# Mutations at the interface of a nanobody with 2-keto-4-pentenoate hydratase

The surface covered by the nanobody lay on 2-keto-4-pentenoate hydratase from Sphingomonadales and comprised a glycine-containing loop, an exposed strand and short stretches of helix. CDR3 supplied most of the contacts, with additions from CDR1 and CDR2. Nothing was measured in the laboratory: all structures and changes in binding were computed predictions.

Target sequence: MISSISLALVRARKAAAALDGFPGDLPETLEDAYDVQAKSRHAWADRVGGWKVGGVPPAFLSRFDERRLAGPIFAKNIYSAIWNEATSMPVYPGFAAIEGELIFCLGDNEDEDTLHVGVEIATSPLPAINDMGPIAVICDFGNNGGLIVGPEIKDWRSYKPNFFEVVTEIEGKIVGKTEMRDFGEDALLALAFMRDHAKRQGIDLPAGTYISTGAITGVHETVAGAQSVVRFGPLGNLRIQLFPAQPLP

Starting nanobody: QVQLVESGGGLVQAGGSLRLSCAASERIDSFYTMGWFRQAPGKEREFVAAIYLRVDATDYADSVKGRFTISRDNNKNTISLQMNSLKPEDTAVYYCAASHNSSWDVGYEYFLHWGQGTQVTVSS

Modelled complex:
């Protein structure tokens, strides 16, 4: 069951093909879902360059003790971005969305961690992955298909901007907007979760690992071909161009 | 432009009931999530209840579980909040909210569309 689910999900991603539904019975526990994820991670022909942290929806908190979930981000799907130039990112034909986020880059010591603006590309061969709930999300790499790491936020621990607004636009239309009062408060909770999760799972988090800490304006579904912008208040903008993923060898 | 209009607020004795309604200017099945928030004087706007329209699932704040019920009527383009066993602590302005955002997160920041609110006052 775990092996057949893992194989089907990995094959669909390699083929850049949609699945018509979850490939088997949904696992009943988070532990089983992470076993699927681990098997898939070890079968994937790329190193892990980062981890995404997402929320477990409130509707599921009565079934599960965890408020957050994690998924790997593979190194070839991590791109550095400069302000105002577009980053081209692939998406699968099933599900595609963009998410503006704060991203840690881990140092040798916690006081050496840097914080960046960025964009997670959420994508999966499963069109209804979010509707299926957190088990399905965990099984398919946390619904991650890539990460855009933008410029560092210098001195983020002391930076308290007035009117810091993050805005997400898709095809010129505002789809999300959030006012931030502080940097890093919620992002630090996500990082703490990821460090504890890694310890429990036997995962190394060496210096240079990226931790994407969760959507600021939400999960904004879109399609291949879409052009998007995430505006990070006075700091600047990141631009995204989506294109269809191609099969892998 | 999405418009949301709440109705059904008013004054009620503790232990009583009210039913709030929210009419949307477009089909409600075009939203991923609709819900209710409330704000008491001097306090932050807080989550009350949500309905996830694609999967017909619901979620409630702990303070209202078992007392409040959110429901939908696709034919009328409305959602409703049945509020039973009301307490003075439920006194607030109640806001309808809607999102095309496919996040299941019910944080206030994930909703782009808001009604103007309807007052609910629960007297002791």
């Amino acid at each position: 069951m775990i092996s057949s689910i893992s194989l089907a999900l990995v094959r669909a991603r390699k083929a850049a093909a949609a699945l018509d539904g979850f490939p088997g019975d949904l696992p009943e526990t988070l532990e089983d879902a992470y076993d699927v994820q681990a098997k898939s991670r070890h079968a994937w022909a790329d190193r892990v360059g980062g981890w995404k942290v997402g929320g477990v929806p409130p509707a599921f908190l009565s079934r599960f003790d965890e408020r957050r979930l994690a998924g790997p981000i593979f190194a070839k799907n991590i791109y550095s971005a400069i302000w105002n130039e577009a980053t081209s990112m692939p998406v699968y034909p099933g599900f595609a969305a963009i998410e503006g986020e704060l991203i840690f880059c881990l140092g040798d010591n916690e006081d050496e961690d840097t914080l960046h603006v960025g964009v997670e590309i959420a994508t999966s061969p499963l069109p209804a992955i979010n509707d299926m709930g957190p088990i399905a999300v965990i099984c398919d790499f946390g619904n991650n298909g890539g990460l855009i790491v933008g410029p560092e936020i210098k001195d983020w621990r002391s930076y308290k901007p007035n009117f810091f607004e993050v805005v997400t636009e898709i095809e010129g239309k505002i789809v999300g907007k959030t006012e931030m009062r502080d940097f890093g408060e919620d992002a630090l909770l996500a990082l703490a979760f990821m460090r504890d999760h890694a310890k429990r799972q036997g995962i190394d988090l060496p210096a240079g690992t990226y931790i994407s800490t969760g959507a600021i304006t939400g999960v904004h579904e879109t399609v291949a071909g879409a052009q998007s912008v995430v505006r990070f208040g006075p700091l600047g903008n990141l631009r995204i161009q989506l294109f269809p993923a191609q099969p892998l060898p | 432009q999405v418009q949301l209009v709440e109705s059904g607020g008013g004054l009620v004795q503790a232990g009583g009931s009210l039913r709030l309604s929210c009419a949307a200017s477009e089909r409600i099945d075009s939203f991923y999530t609709m819900g209710w928030f409330r704000q008491a004087p001097g306090k932050e706007r807080e989550f009350v209840a949500a309905i996830y329209l694609r999967v017909d699932a619901t979620d409630y704040a702990d303070s209202v579980k078992g007392r409040f019920t959110i429901s939908r009527d696709n034919n009328k383009n409305t959602i409703s909040l049945q509020m039973n066993s009301l307490k003075p602590e439920d006194t607030a302005v109640y806001y309808c909210a809607a999102s095309h955002n496919s996040s299941w997160d019910v944080g206030y920041e994930y909703f782009l569309h808001w009604g103007q609110g309807t007052q609910v006052t629960v007297s002791s």

Residues were numbered sequentially along each chain, without an antibody numbering scheme. Each candidate carried a mutation in the nanobody and was compared with the parent, the best design up to that point.

## 1. S103D

In the starting design, Ser103 of CDR3 rested against Gly218 and Val219 in the target loop. Its replacement by aspartate was predicted to weaken binding greatly, and the candidate had no reliable bound arrangement. A carboxylate is costly to remove from water, and this uncharged stretch probably offered little compensation.

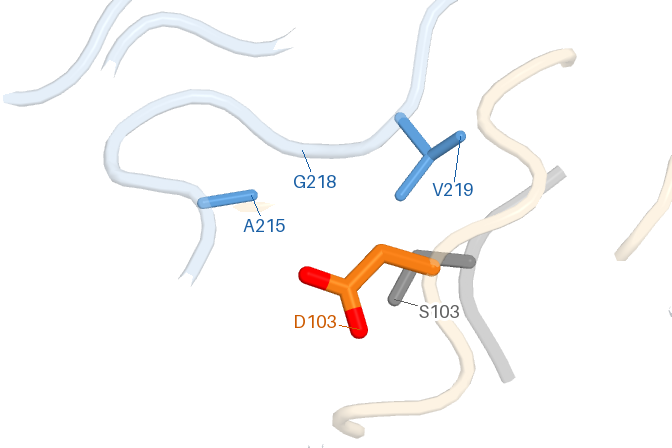
S103D beside target Ala215, Gly218 and Val219, with the old side chain gray, the new one orange and target residues blue. Only one of the repeated predictions is pictured each time, with dashes for its possible hydrogen bonds; a bond that most other predictions lack is treated as absent in the text.

## 2. Y32A

Tyr32 of CDR1 formed a hydrogen bond with target Asp131. Truncating it to alanine sharply weakened predicted binding and left the placement of the nanobody uncertain. The hydroxyl and ring were removed together, so the loss could have reflected the hydrogen bond, the supporting bulk, or both.

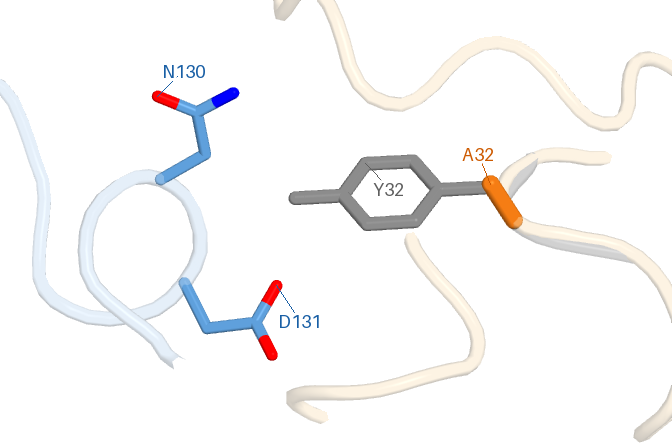
Y32A laid onto the parent's pose, near target Asn130 and Asp131.

## 3. N101S

Asn101 of CDR3 hydrogen-bonded to the backbone of target Thr217 and Val219 and lay against Gly218 and Val219. Serine here was predicted to strengthen binding substantially, and this candidate became the parent.

Ser101 retained the contact with Gly218 and the bond to the Val219 backbone. Elsewhere, the nanobody's His100 gained packing against target Val175 and a backbone hydrogen bond to His220, while Tyr32 gave up its bond to Asp131 and settled against Glu221. The shorter side chain may have let CDR3 seat more closely, outweighing the lost hydrogen bonds.

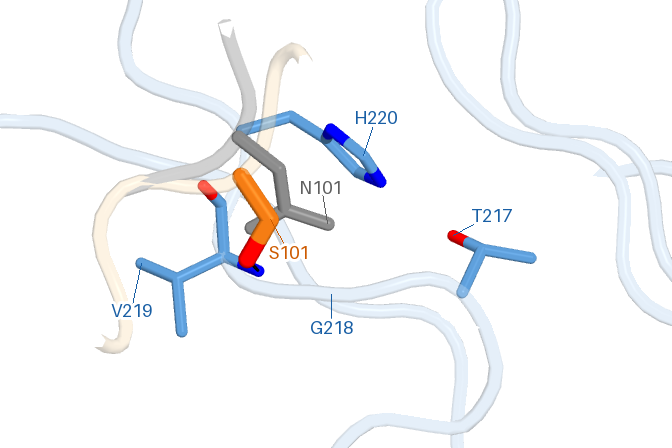
N101S beside target Thr217, Gly218, Val219 and His220.

## 4. S102P

Ser102 of CDR3 made a backbone-to-backbone hydrogen bond with target Val219, and both touched and hydrogen-bonded to Glu221. With proline in its place, predicted binding weakened severely and no dependable complex emerged. Proline lacks an amide hydrogen and a hydroxyl and restricts the backbone, any of which could have disrupted this close pairing.

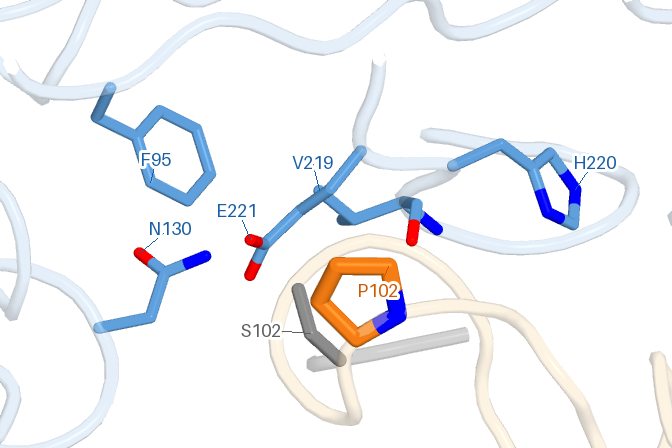
S102P laid onto the parent's pose, among target Phe95, Asn130, Val219, His220 and Glu221.

## 5. S102R

The same serine, bonded to target Val219 and Glu221, was next replaced by arginine. The mutation was predicted to weaken binding greatly, and the nanobody could not be positioned with confidence. Although arginine can pair with glutamate, it was probably too long for this site. Taken with proline, it suggested a need for a small residue with an ordinary backbone.

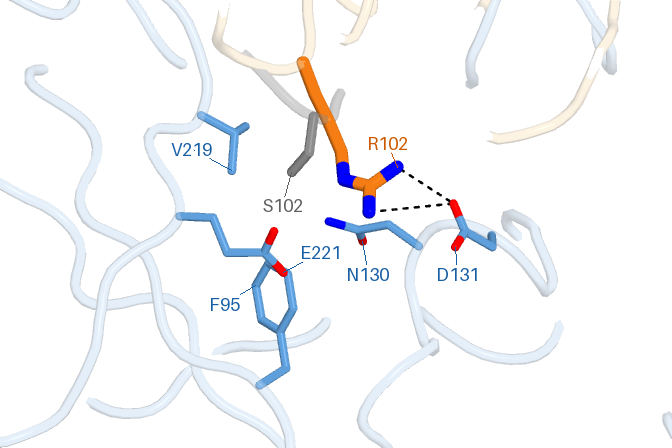
S102R among target Phe95, Asn130, Asp131, Val219 and Glu221.

## 6. V106I

Val106 of CDR3 touched Pro58 in a target helix. Lengthening it to isoleucine left predicted binding essentially unchanged, and the parent was retained. Ile106 touched the same proline, and the nanobody's Trp104 recovered a hydrogen bond to the backbone of target Asn130, without evident benefit. The additional carbon apparently found little further surface to cover.

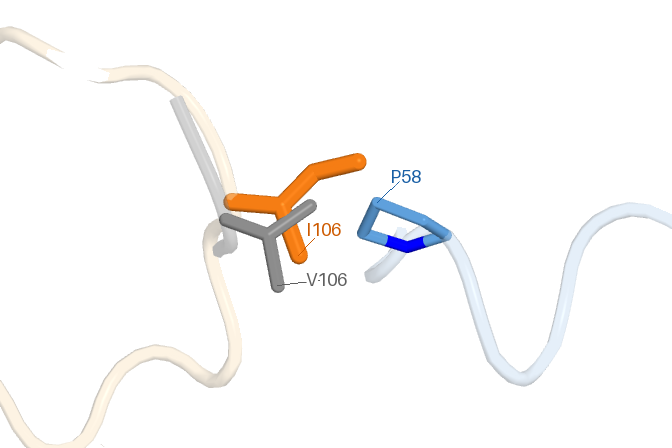
V106I beside target Pro58.

## 7. H100Y

His100 of CDR3 lay against target Val175, with a backbone hydrogen bond to His220. Tyrosine was predicted to strengthen binding, and the candidate, now carrying H100Y/N101S, became the parent.

Tyr100 preserved these interactions and also reached Lys173 on the target strand, packing against it and forming a hydrogen bond. The gain plausibly arose from this longer reach, since a phenol can cover the aliphatic part of a lysine while presenting a polar tip.

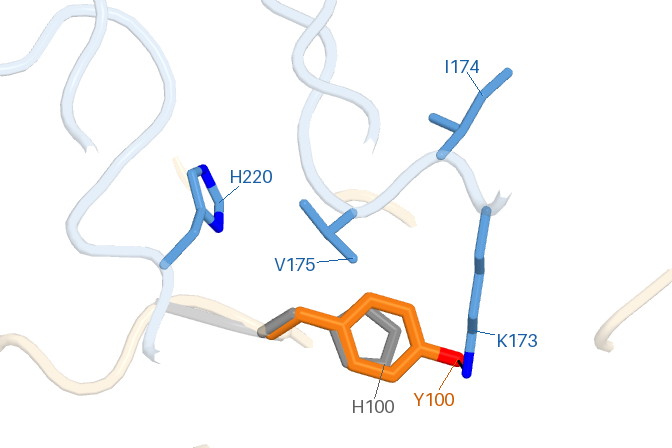
H100Y beside target Lys173, Ile174, Val175 and His220.

## 8. Y32A

The alanine mutation was revisited in the current parent, where Tyr32 rested against target Glu221. Predicted binding again weakened, though less severely than in the starting design. Ala32 made no persistent contact with the target. Because the bond to Asp131 was already absent, this result suggested that the ring's packing was useful in itself.

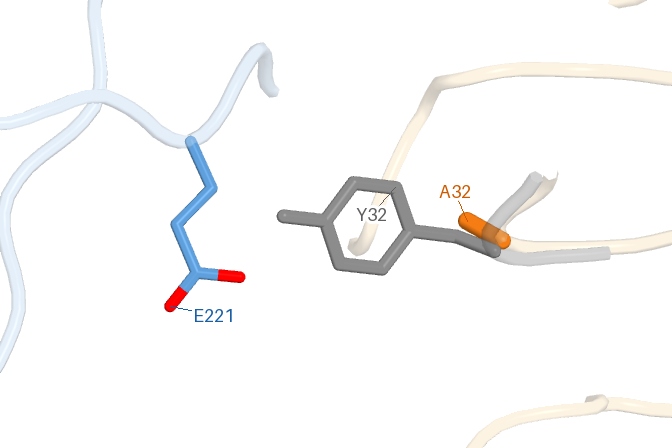
Y32A beside target Glu221.

## 9. S101V

Ser101, which touched target Gly218 and hydrogen-bonded to the Val219 backbone, was changed to valine. The model predicted that binding would weaken drastically and yielded no trustworthy arrangement of the complex. Valine has no side-chain hydrogen-bonding group, and its branched shape probably crowded the loop that serine approached closely.

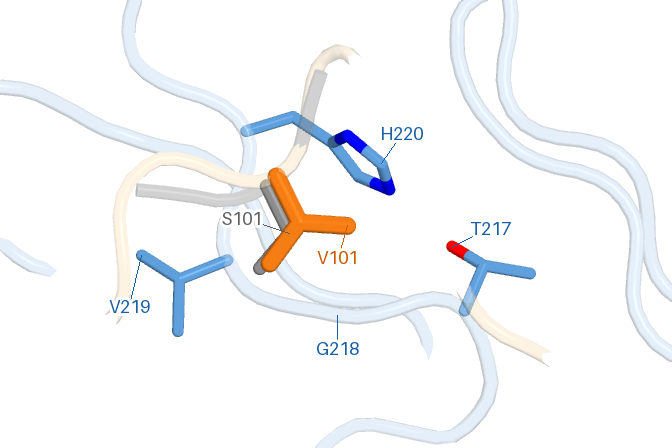
S101V beside target Thr217, Gly218, Val219 and His220.

## 10. Y110M

Tyr110 of CDR3 covered target Thr217 and Gly218. Methionine at this position was predicted to weaken binding. Met110 touched only Thr217, and the nanobody's Trp104 lost the packing and hydrogen bond that it made with target Asp131 in the parent. A flat ring probably suited the exposed backbone at glycine better than a flexible chain, and may also have steadied the rest of CDR3.

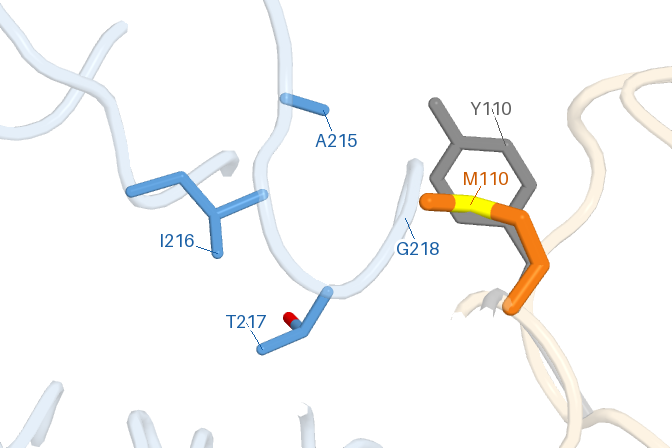
Y110M beside target Ala215, Ile216, Thr217 and Gly218.

## 11. R54Y

Arg54 of CDR2 formed salt bridges with target Asp131 and Glu221. Exchanging it for tyrosine weakened predicted binding by a wide margin. Tyr54 had no lasting contact with the target. The likely cause was the removal of a positive charge that linked these acidic residues, a role that a neutral ring could not fill.

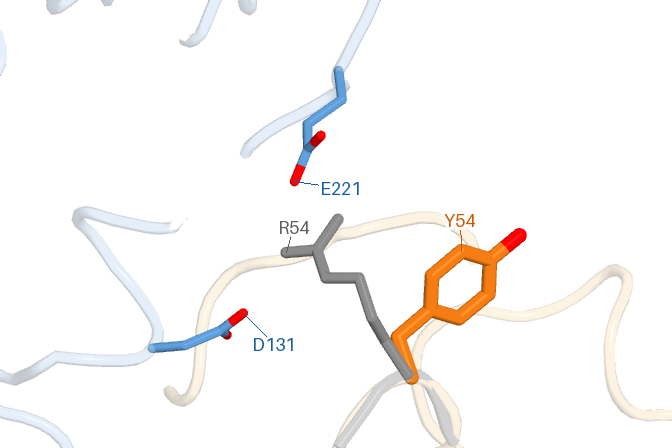
R54Y beside target Asp131 and Glu221.

## 12. S101D

Aspartate was then placed at position 101, where serine met target Gly218 and bonded to the Val219 backbone. Binding was predicted to weaken. Asp101 nevertheless kept these interactions, and the nanobody's Tyr110 gained contact with target Ile216, so the contacts alone did not explain the decline. Burying a charge may have been costly, and the poorer results for asparagine, valine and aspartate all fitted a site with little room beyond serine.

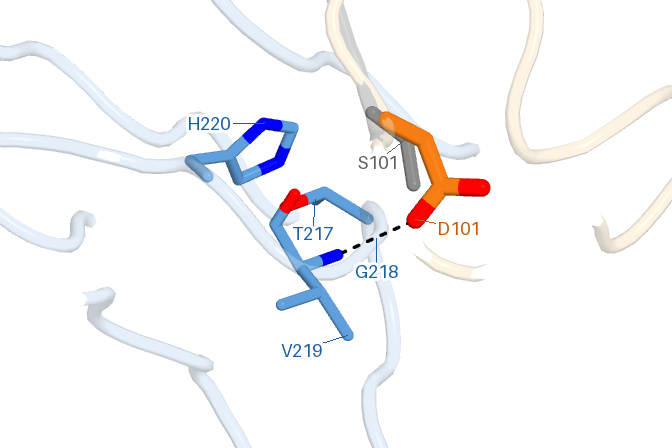
S101D beside target Thr217, Gly218, Val219 and His220.

## 13. Y100N

Tyr100 lay across target Lys173 and Val175, hydrogen-bonding to the lysine and, through a backbone bond, to His220. Asparagine was predicted to weaken binding markedly.

Asn100 only grazed target Val175, Val219 and His220, and the nanobody's Trp104 lost its hydrogen bond to Asp131. Several new contacts did not compensate: hydrogen bonds from Tyr32 to target Glu221 and from Ser102 to Asn130, and packing of Arg54 against Asp131. The order of tyrosine, histidine and asparagine suggested that this site rewarded a ring with enough reach to cover the strand.

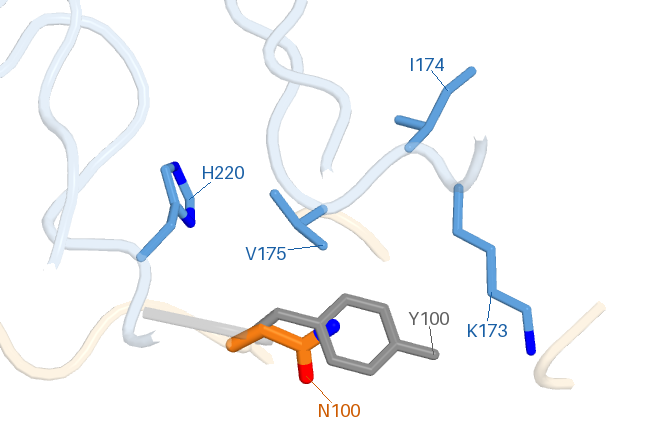
Y100N beside target Lys173, Ile174, Val175 and His220.

## 14. Y32R

Tyr32, lying against target Glu221, was replaced by arginine. This mutation was predicted to weaken binding. Arg32 formed a salt bridge with Glu221, and the nanobody's Ser102 gained contact with Val219, so the loss was not obvious from the contacts. Arg54 already paired with Glu221, and a further positive charge may have added less than the ring had provided, in keeping with the alanine results.

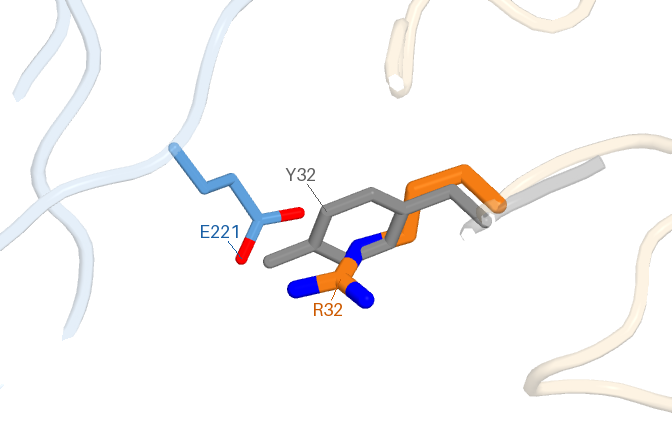
Y32R beside target Glu221.

## The resulting design and the preferences of the target

The best design carried H100Y/N101S. It was predicted to bind much more strongly than the starting nanobody, and its interface was modelled with confidence.

Final nanobody: QVQLVESGGGLVQAGGSLRLSCAASERIDSFYTMGWFRQAPGKEREFVAAIYLRVDATDYADSVKGRFTISRDNNKNTISLQMNSLKPEDTAVYYCAASYSSSWDVGYEYFLHWGQGTQVTVSS

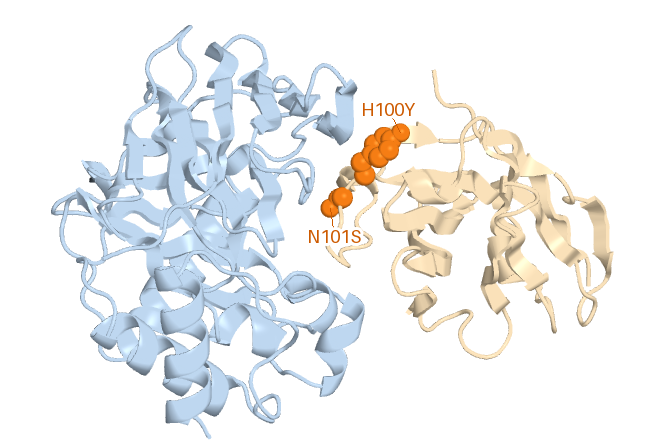
The whole final complex, with the target pale blue, the nanobody pale orange and the side chains that differ from the start as orange spheres.

The predictions favored small polar residues where CDR3 met the target loop from Gly218 to Glu221, with serine preferred to every alternative tried at nanobody positions 101, 102 and 103. Around this center they favored tyrosines: Tyr100 against target Lys173 and Val175, Tyr110 over Thr217 and Gly218, and Tyr32 against Glu221. The acidic pair Asp131 and Glu221 was better served by arginine than tyrosine at position 54, and position 106 accepted valine or isoleucine. The nanobody's Trp104, against target Pro57, Ala59, Phe60 and Asp131, and its Val55, Glu109 and Leu112 also formed part of the interface, but their preferences were not tested.

The changes to avoid, according to the predictions, were added bulk, charge or proline in the serine stretch, replacement of the surrounding tyrosines with nonaromatic residues, and loss of the charge at position 54. A new hydrogen bond or salt bridge did not by itself ensure stronger predicted binding.